# Reshaping a nanobody against thioredoxin

A tryptophan sits just ahead of the active-site cysteines of thioredoxin, a small redox protein. Its broad aromatic ring is the landmark of the site this nanobody is designed for.

The target, thioredoxin from Erythrobacter: MIAEVSAASFKHEVLEATTPVLVDFFADWCGPCRTQLPMLEELAPRLRQAARVVKVDVDRSPELANLFDVRSIPTLILFSGGKIANRFTGLTPGRTLAAAIMAEL

The starting nanobody: QVQLQESGGGSVQAGGSLKLSCAASGRTSGIATMGWFRQAPGQDREFVATITWGGRTDYADSVKGRFTISRDNAKNTGYLQMNSLKPEDTAVYYCAALRYPSGDGRAVELYWGQGTQVTVSS

A model of the two together, with the target as the first chain:
Amino acid sequence: MIAEVSAASFKHEVLEATTPVLVDFFADWCGPCRTQLPMLEELAPRLRQAARVVKVDVDRSPELANLFDVRSIPTLILFSGGKIANRFTGLTPGRTLAAAIMAEL
Amino acid sequence: QVQLQESGGGSVQAGGSLKLSCAASGRTSGIATMGWFRQAPGQDREFVATITWGGRTDYADSVKGRFTISRDNAKNTGYLQMNSLKPEDTAVYYCAALRYPSGDGRAVELYWGQGTQVTVSS
Repeated sequence: MIAEVSAASFKHEVLEATTPVLVDFFADWCGPCRTQLPMLEELAPRLRQAARVVKVDVDRSPELANLFDVRSIPTLILFSGGKIANRFTGLTPGRTLAAAIMAEL
Repeated sequence: QVQLQESGGGSVQAGGSLKLSCAASGRTSGIATMGWFRQAPGQDREFVATITWGGRTDYADSVKGRFTISRDNAKNTGYLQMNSLKPEDTAVYYCAALRYPSGDGRAVELYWGQGTQVTVSS
């Protein structure tokens, strides 16, 4: 249920969003990324309309990974008001991500 | 910290074969998985094949039975044997590697080569 965002849609879906957006930078062949995904799928419905969770495949959108200096995955970046509010490198518990999102509401 | 250099690309007629190589240098300890991806003009980068340190392989459906990925761990080099090539296989082929920088398993570093052109003509 986590929508994928591409380089073409990133500005509209993330930077111009009026609510916080948590972006999961991942790759399909990345083990810890596969562990992260269920945590996000559990979190996202609880946010309803207050915030969104989306994902970026670094293999399909390498220019986005370069733009945000994503050197290791998973990396989760929380955007609020078009700016980076928080950055999490590596597998991060859903409760930690939820707390960071709530702080931006 | 890890550099990947592809070689072995070129032009071949349909039905032909090529073997790509990917030499890793720099901080190569901890490279767990090597892979090959490809990108045709105007298309997204596409998964081709991966191989783990222990030799477990995975392939895109479009190449199964025609391509074979392998690696020589002593040389830190990966290979992609491409047989029965089709014009649809024409693309820039990129080597990629996943490296675990620490033992906690929470993250991997992702490295890409610069790509090598493969052109398959009718």

All structures and binding changes here are computed by a model, not measured. Numbering runs sequentially along each chain, without an antibody scheme.

At the start, the binder's Thr33 (CDR1), Phe37 (framework), Thr50 (CDR2), and Ala96, Leu98 and Leu110 (CDR3) surround target Trp29. Further CDR3 contacts come from Arg106 and Val108, which hydrogen-bond with target Leu91 and Ile73, respectively.

Each step alters the running best, and changes carry forward only where stated. Changed residues are always the binder's.

## Step 1: What do phenylalanines in place of Leu98 and Ala107 do?

Prediction: The design is far less likely to bind, by the model. No reliable pose emerges. Leu98 lay against target Trp29 and Ala107 only grazed the target, so either ring may be too bulky.

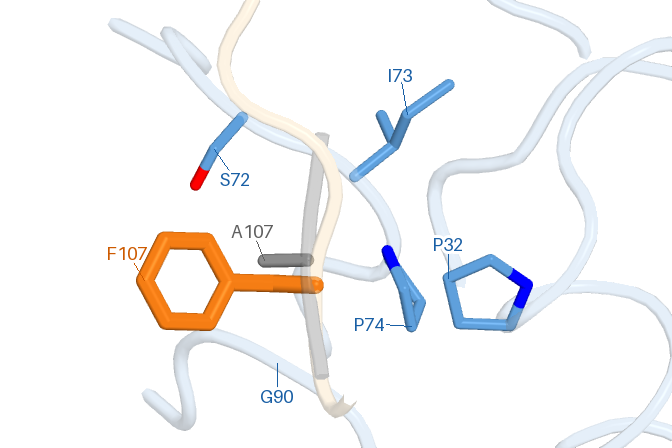
Phenylalanine in place of Ala107 near target Pro32, Ser72 and Ile73, with the old side chain gray, the new orange and the target blue. Throughout, dashed lines are the polar contacts of just the one model drawn; some don't hold up in repeat predictions, and the text doesn't count them.

## Step 2: How about serine in place of Thr50 and tyrosine in place of Val108?

Prediction: Expected affinity drops sharply, and the model cannot place the binder confidently. Val108 nestled against target Cys30, Pro32 and Ile73, where tyrosine may not fit. Serine also removes a methyl group beside target Trp29.

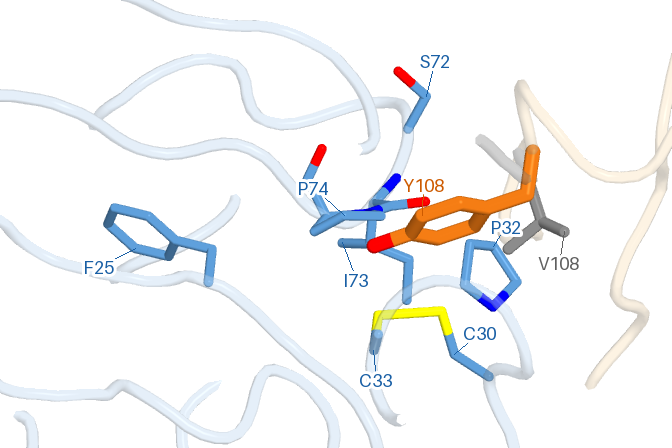
Tyrosine in place of Val108, overlaid on the earlier pose, with target Cys30, Pro32 and Ile73.

## Step 3: What does isoleucine in place of Leu110 do?

Prediction: It is expected to help, and becomes the running best. Leucine touched target Trp29 and made a backbone hydrogen bond with target Arg71; isoleucine rests on target Ile73 instead. Binder Tyr100 and Arg106 gain contact with target Pro32 and Gly90, respectively, while Phe37 leaves target Asp59. Branching nearer the backbone may seat CDR3 better.

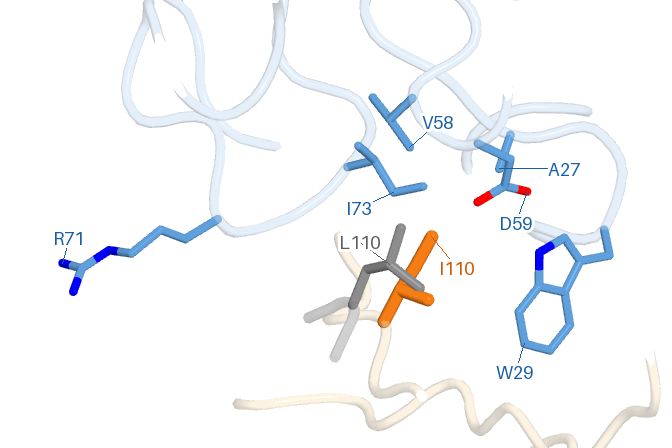
Isoleucine in place of Leu110, with target Trp29, Arg71 and Ile73.

## Step 4: And alanine in place of Thr33, with valine in place of Gly35?

Prediction: This should be a much weaker binder, and its pose is uncertain. Both positions border target Trp29. Alanine trims a side chain that touched the ring, while valine may fill space the ring needs.

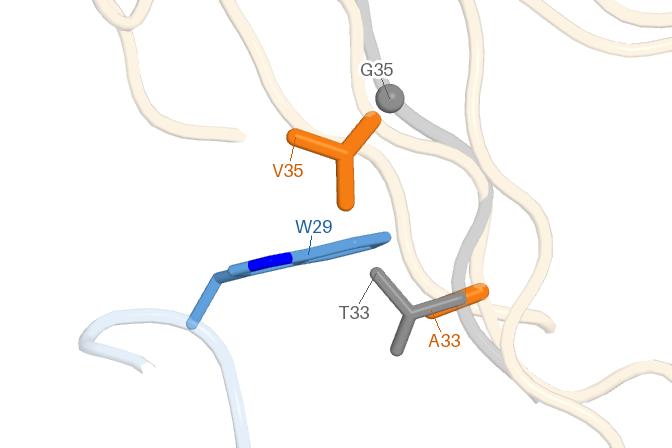
Alanine in place of Thr33 and valine in place of Gly35, overlaid on the earlier pose, with target Trp29.

## Step 5: What about serine in place of Gly103 and arginine in place of Ala107?

Prediction: Modelled affinity rises, and both changes join the running best. Where alanine only brushed the surface, the long, polar arginine lies against target Ser72 and hydrogen-bonds to it, although binder Arg106 loses touch with target Gly90. Position 103 makes no lasting contact either way, so arginine is the likelier contributor, though it is not tested alone.

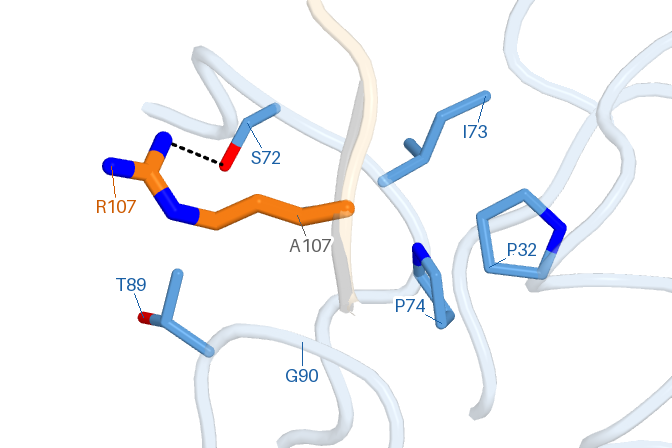
Arginine in place of Ala107, with target Ser72, Ile73 and Gly90.

## Step 6: How do serine in place of Arg107 and valine in place of Ile110 fare?

Prediction: The pair is expected to hurt. Valine still meets target Ile73, and binder Arg106 regains target Gly90. But serine seems too short to keep the hydrogen bond to target Ser72, a plausible source of the loss.

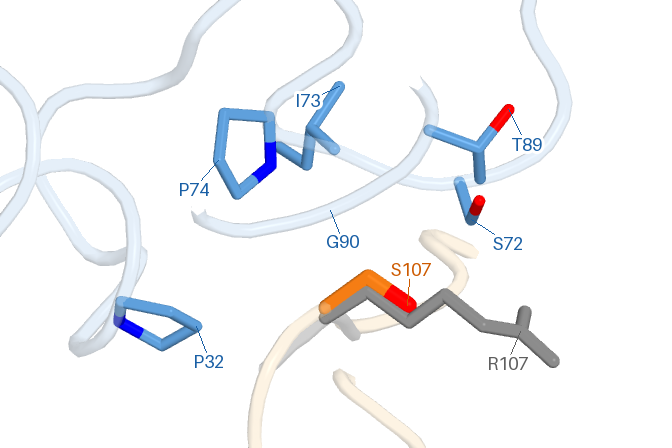
Serine in place of Arg107, with target Ser72, Ile73 and Gly90.

## Step 7: What follows from valine in place of Thr33 and serine in place of Arg106?

Prediction: Computed affinity is lower. Valine, shaped like threonine, stays against target Trp29. Serine keeps the backbone hydrogen bond with target Leu91 but loses arginine's side-chain bond and packing there, suggesting that reach matters.

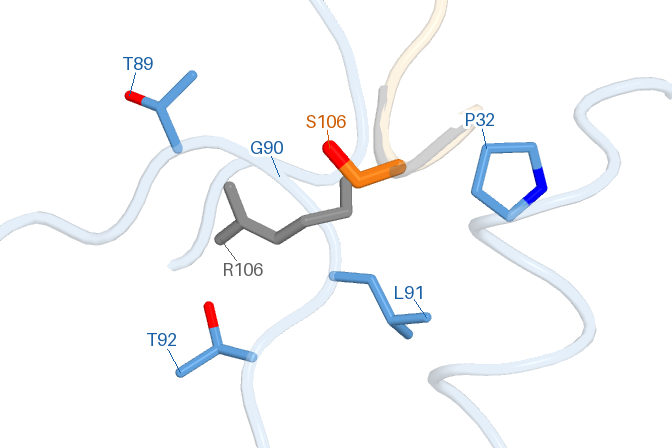
Serine in place of Arg106, with target Thr89, Gly90 and Leu91.

## Step 8: What does serine in place of Ala32 do?

Prediction: Expected binding is about the same, so the running best stays. Neither side chain at this CDR1 position holds a contact with the target.

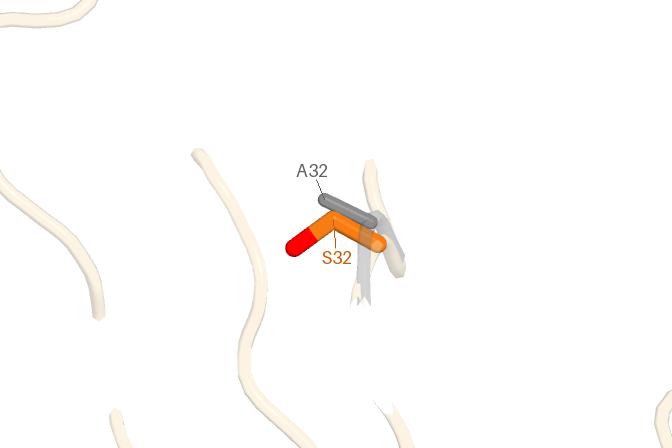
Serine in place of Ala32, with no target residue near enough to draw.

## Step 9: How about proline in place of Leu98 and phenylalanine in place of Tyr100?

Prediction: By the model, binding becomes far less likely, with no trustworthy pose. Proline removes leucine's reach toward target Trp29 and may distort CDR3. Phenylalanine takes the hydroxyl off the ring that met target Pro32.

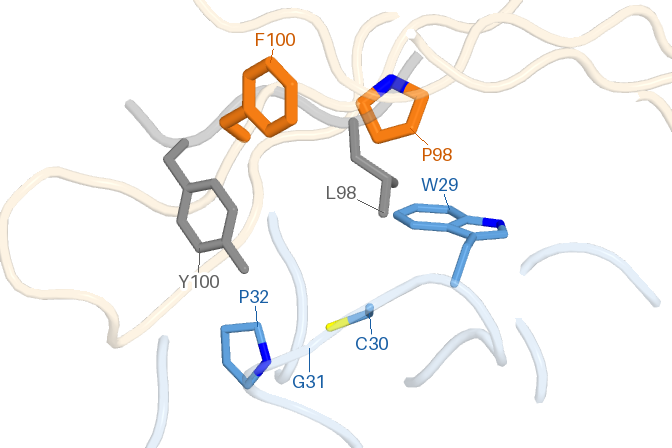
Proline in place of Leu98 and phenylalanine in place of Tyr100, with target Trp29 and Pro32.

## Step 10: And tyrosine in place of Ala96, with serine in place of Arg107?

Prediction: A much weaker binder is expected. The pose shifts: Tyr96 meets target Pro62 instead of Trp29, and binder Thr33, Phe37 and Thr50 all lose the tryptophan. Serine gives up the hydrogen bond to target Ser72. Tyrosine plausibly crowds Trp29 out of its pocket.

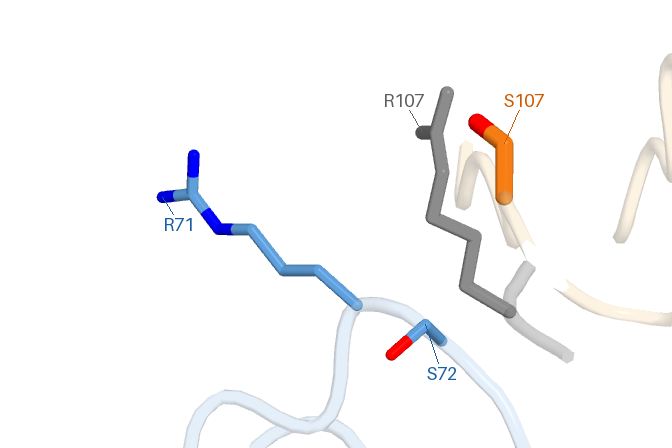
Serine in place of Arg107, with the old binder overlaid on the new pose, near target Arg71 and Ser72.

## Step 11: What about valine in place of Ala96 and phenylalanine in place of Ala97?

Prediction: Modelled affinity falls steeply, and no convincing complex forms. Ala96 touched target Trp29 and Ala97 skimmed it. Larger side chains may obstruct the pocket or disturb the base of CDR3.

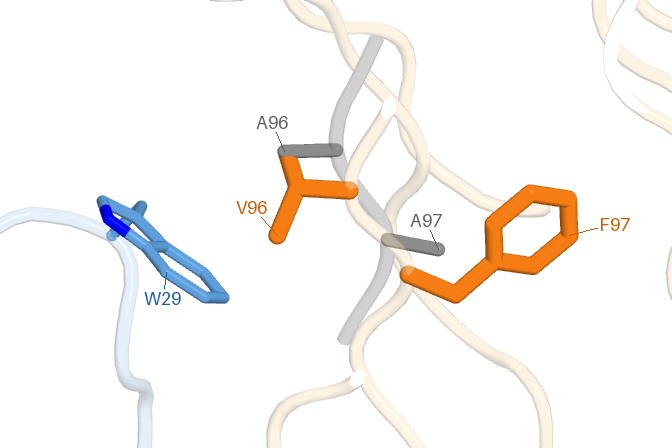
Valine in place of Ala96 and phenylalanine in place of Ala97, with target Trp29.

## Step 12: How do isoleucine in place of Leu98 and histidine in place of Arg107 fare?

Prediction: They are expected to hurt badly. Isoleucine still touches target Trp29, and histidine lies against target Ser72 and Gly90 without arginine's hydrogen bond. That loss may contribute, but the contacts hardly explain so large a drop.

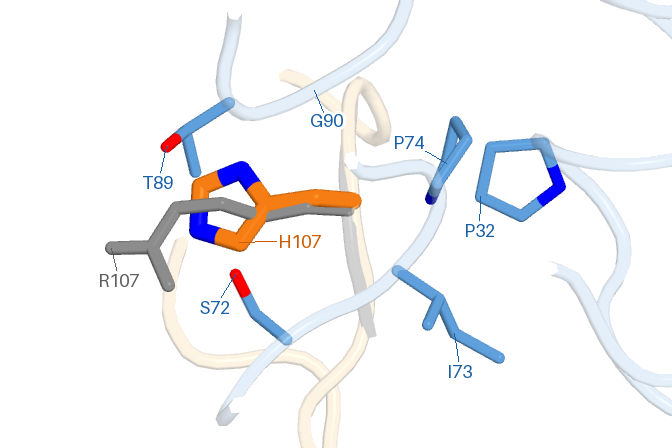
Histidine in place of Arg107, with target Ser72 and Gly90.

## Step 13: What do prolines in place of Thr33 and Arg106 do?

Prediction: Computed affinity is far lower. The prolines keep contact with target Trp29 and Leu91, respectively, but arginine's side-chain hydrogen bond disappears. Binder Arg107 and Ile110 stop packing against target Ser72 and Ile73. New contacts with target Cys30, Asp59 and Arg71 apparently cannot compensate.

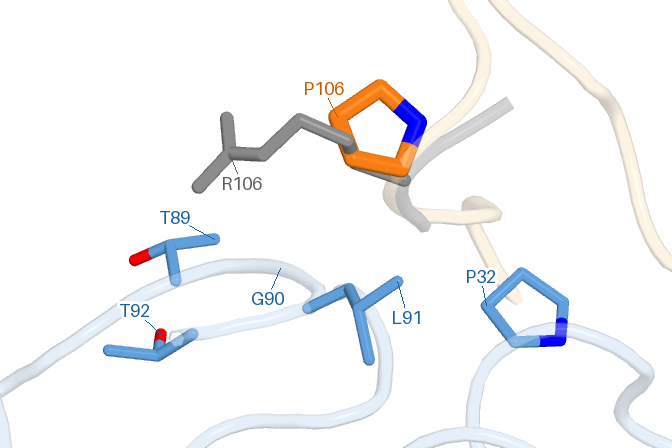
Proline in place of Arg106, with target Thr89, Gly90 and Leu91.

## Step 14: And phenylalanine in place of Tyr100, with valine in place of Arg107?

Prediction: The model finds this design much less likely to bind. Phenylalanine still rests on target Pro32. Valine touches target Ser72, Ile73 and Gly90 but has no polar group for Ser72. Either that or tyrosine's missing hydroxyl could matter.

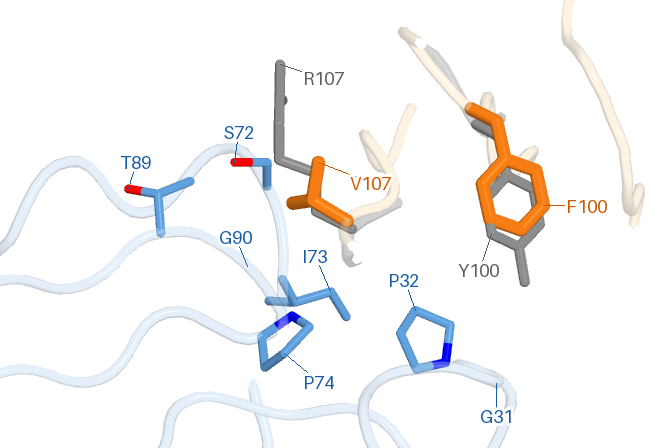
Valine in place of Arg107 and phenylalanine in place of Tyr100, with target Pro32, Ser72 and Ile73.

## Step 15: What follows from arginine in place of Gly35 and proline in place of Val108?

Prediction: Expected affinity plunges, leaving no dependable pose. Arginine brings bulk and charge beside target Trp29. Proline lacks a backbone NH, which may disrupt the hydrogen bonding Val108 had with target Ile73.

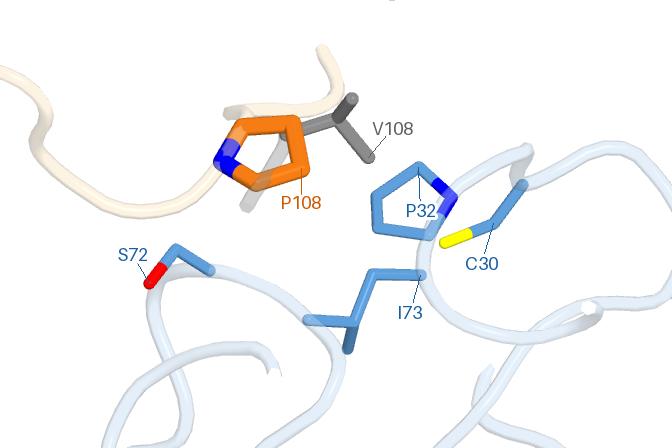
Proline in place of Val108, overlaid on the earlier pose, with target Cys30, Pro32 and Ile73.

## Step 16: How about serine in place of Ala32 and tyrosine in place of Trp53?

Prediction: This is expected to be a stronger binder, and becomes the running best. Neither position steadily touches the target, before or after, so their contacts offer no explanation. Serine alone was neutral in step 8, which points to the CDR2 tyrosine or the combination.

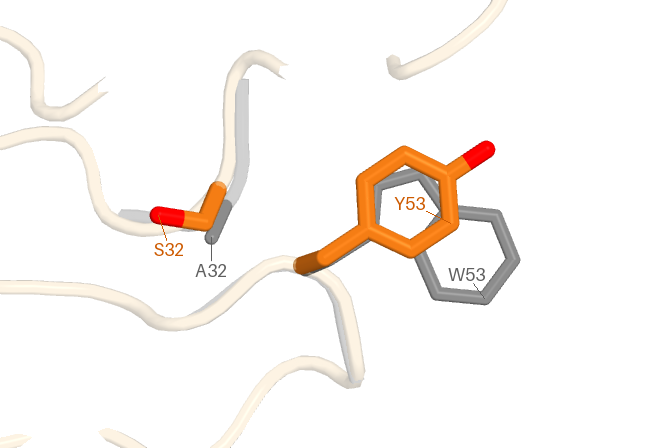
Serine in place of Ala32 and tyrosine in place of Trp53, with no target residue near enough to draw.

## Step 17: What about isoleucine in place of Arg106 and tryptophan in place of Ile110?

Prediction: Binding is far less likely, by the model, which settles on no clear pose. In the running best, Arg106 hydrogen-bonds to the backbone of target Thr89 and Leu91, something isoleucine's side chain cannot do. Tryptophan may also be too large beside target Ile73.

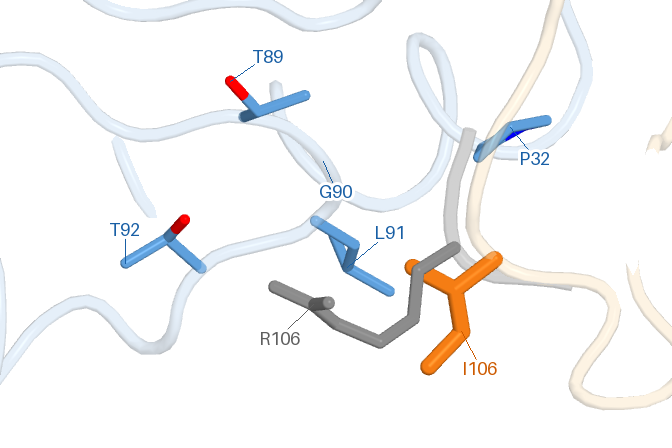
Isoleucine in place of Arg106, overlaid on the earlier pose, with target Thr89 and Leu91.

## Step 18: How do aspartate in place of Tyr100 and leucine in place of Ile110 fare?

Prediction: Modelled affinity is lower. The short, charged aspartate loses the ring's contact with target Pro32, while leucine turns from target Ile73 back to Trp29. Both undo contacts gained in step 3, so both may contribute.

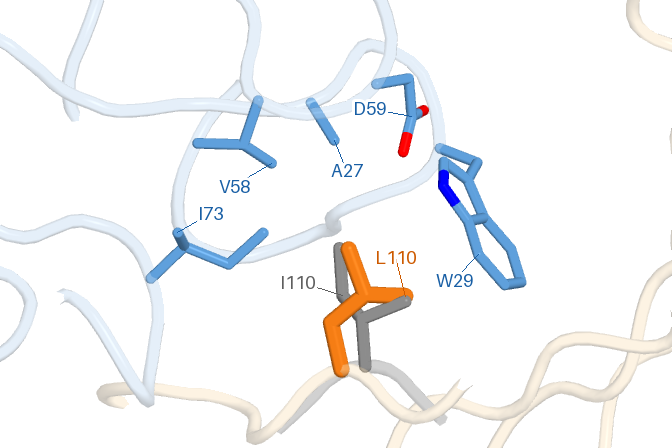
Leucine in place of Ile110, with target Trp29 and Ile73.

## The final design

The best design overall comes from step 16: QVQLQESGGGSVQAGGSLKLSCAASGRTSGISTMGWFRQAPGQDREFVATITYGGRTDYADSVKGRFTISRDNAKNTGYLQMNSLKPEDTAVYYCAALRYPSSDGRRVEIYWGQGTQVTVSS

It carries Ser32, Tyr53, Ser103, Arg107 and Ile110. Its modelled interface is confident, and it is predicted to bind far more strongly than the start.

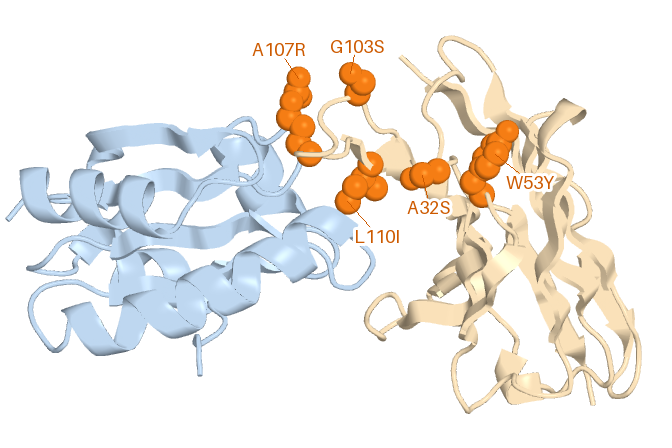
The final complex, target pale blue and binder pale orange, with side chains that differ from the start as orange spheres.

## What this target wants

The predictions favor a snug pocket for target Trp29, lined by binder Thr33, Phe37, Thr50, Ala96 and Leu98, with position 35 left as glycine. Nearby, they favor compact, branched hydrophobic side chains: Val108 against target Cys30, Pro32 and Ile73, and Ile110 against Ile73. Binder Tyr100 supplies a ring for target Pro32.

The polar contacts appear to need long hydrogen-bond donors, with binder Arg106 reaching the backbone of target Thr89 and Leu91, and Arg107 reaching target Ser72.

Most changes came in pairs, so individual blame is uncertain. Still, the predictions argue against added bulk around the tryptophan pocket or at positions 108 and 110, against prolines at the interface, and against replacing either arginine with a shorter or nonpolar side chain.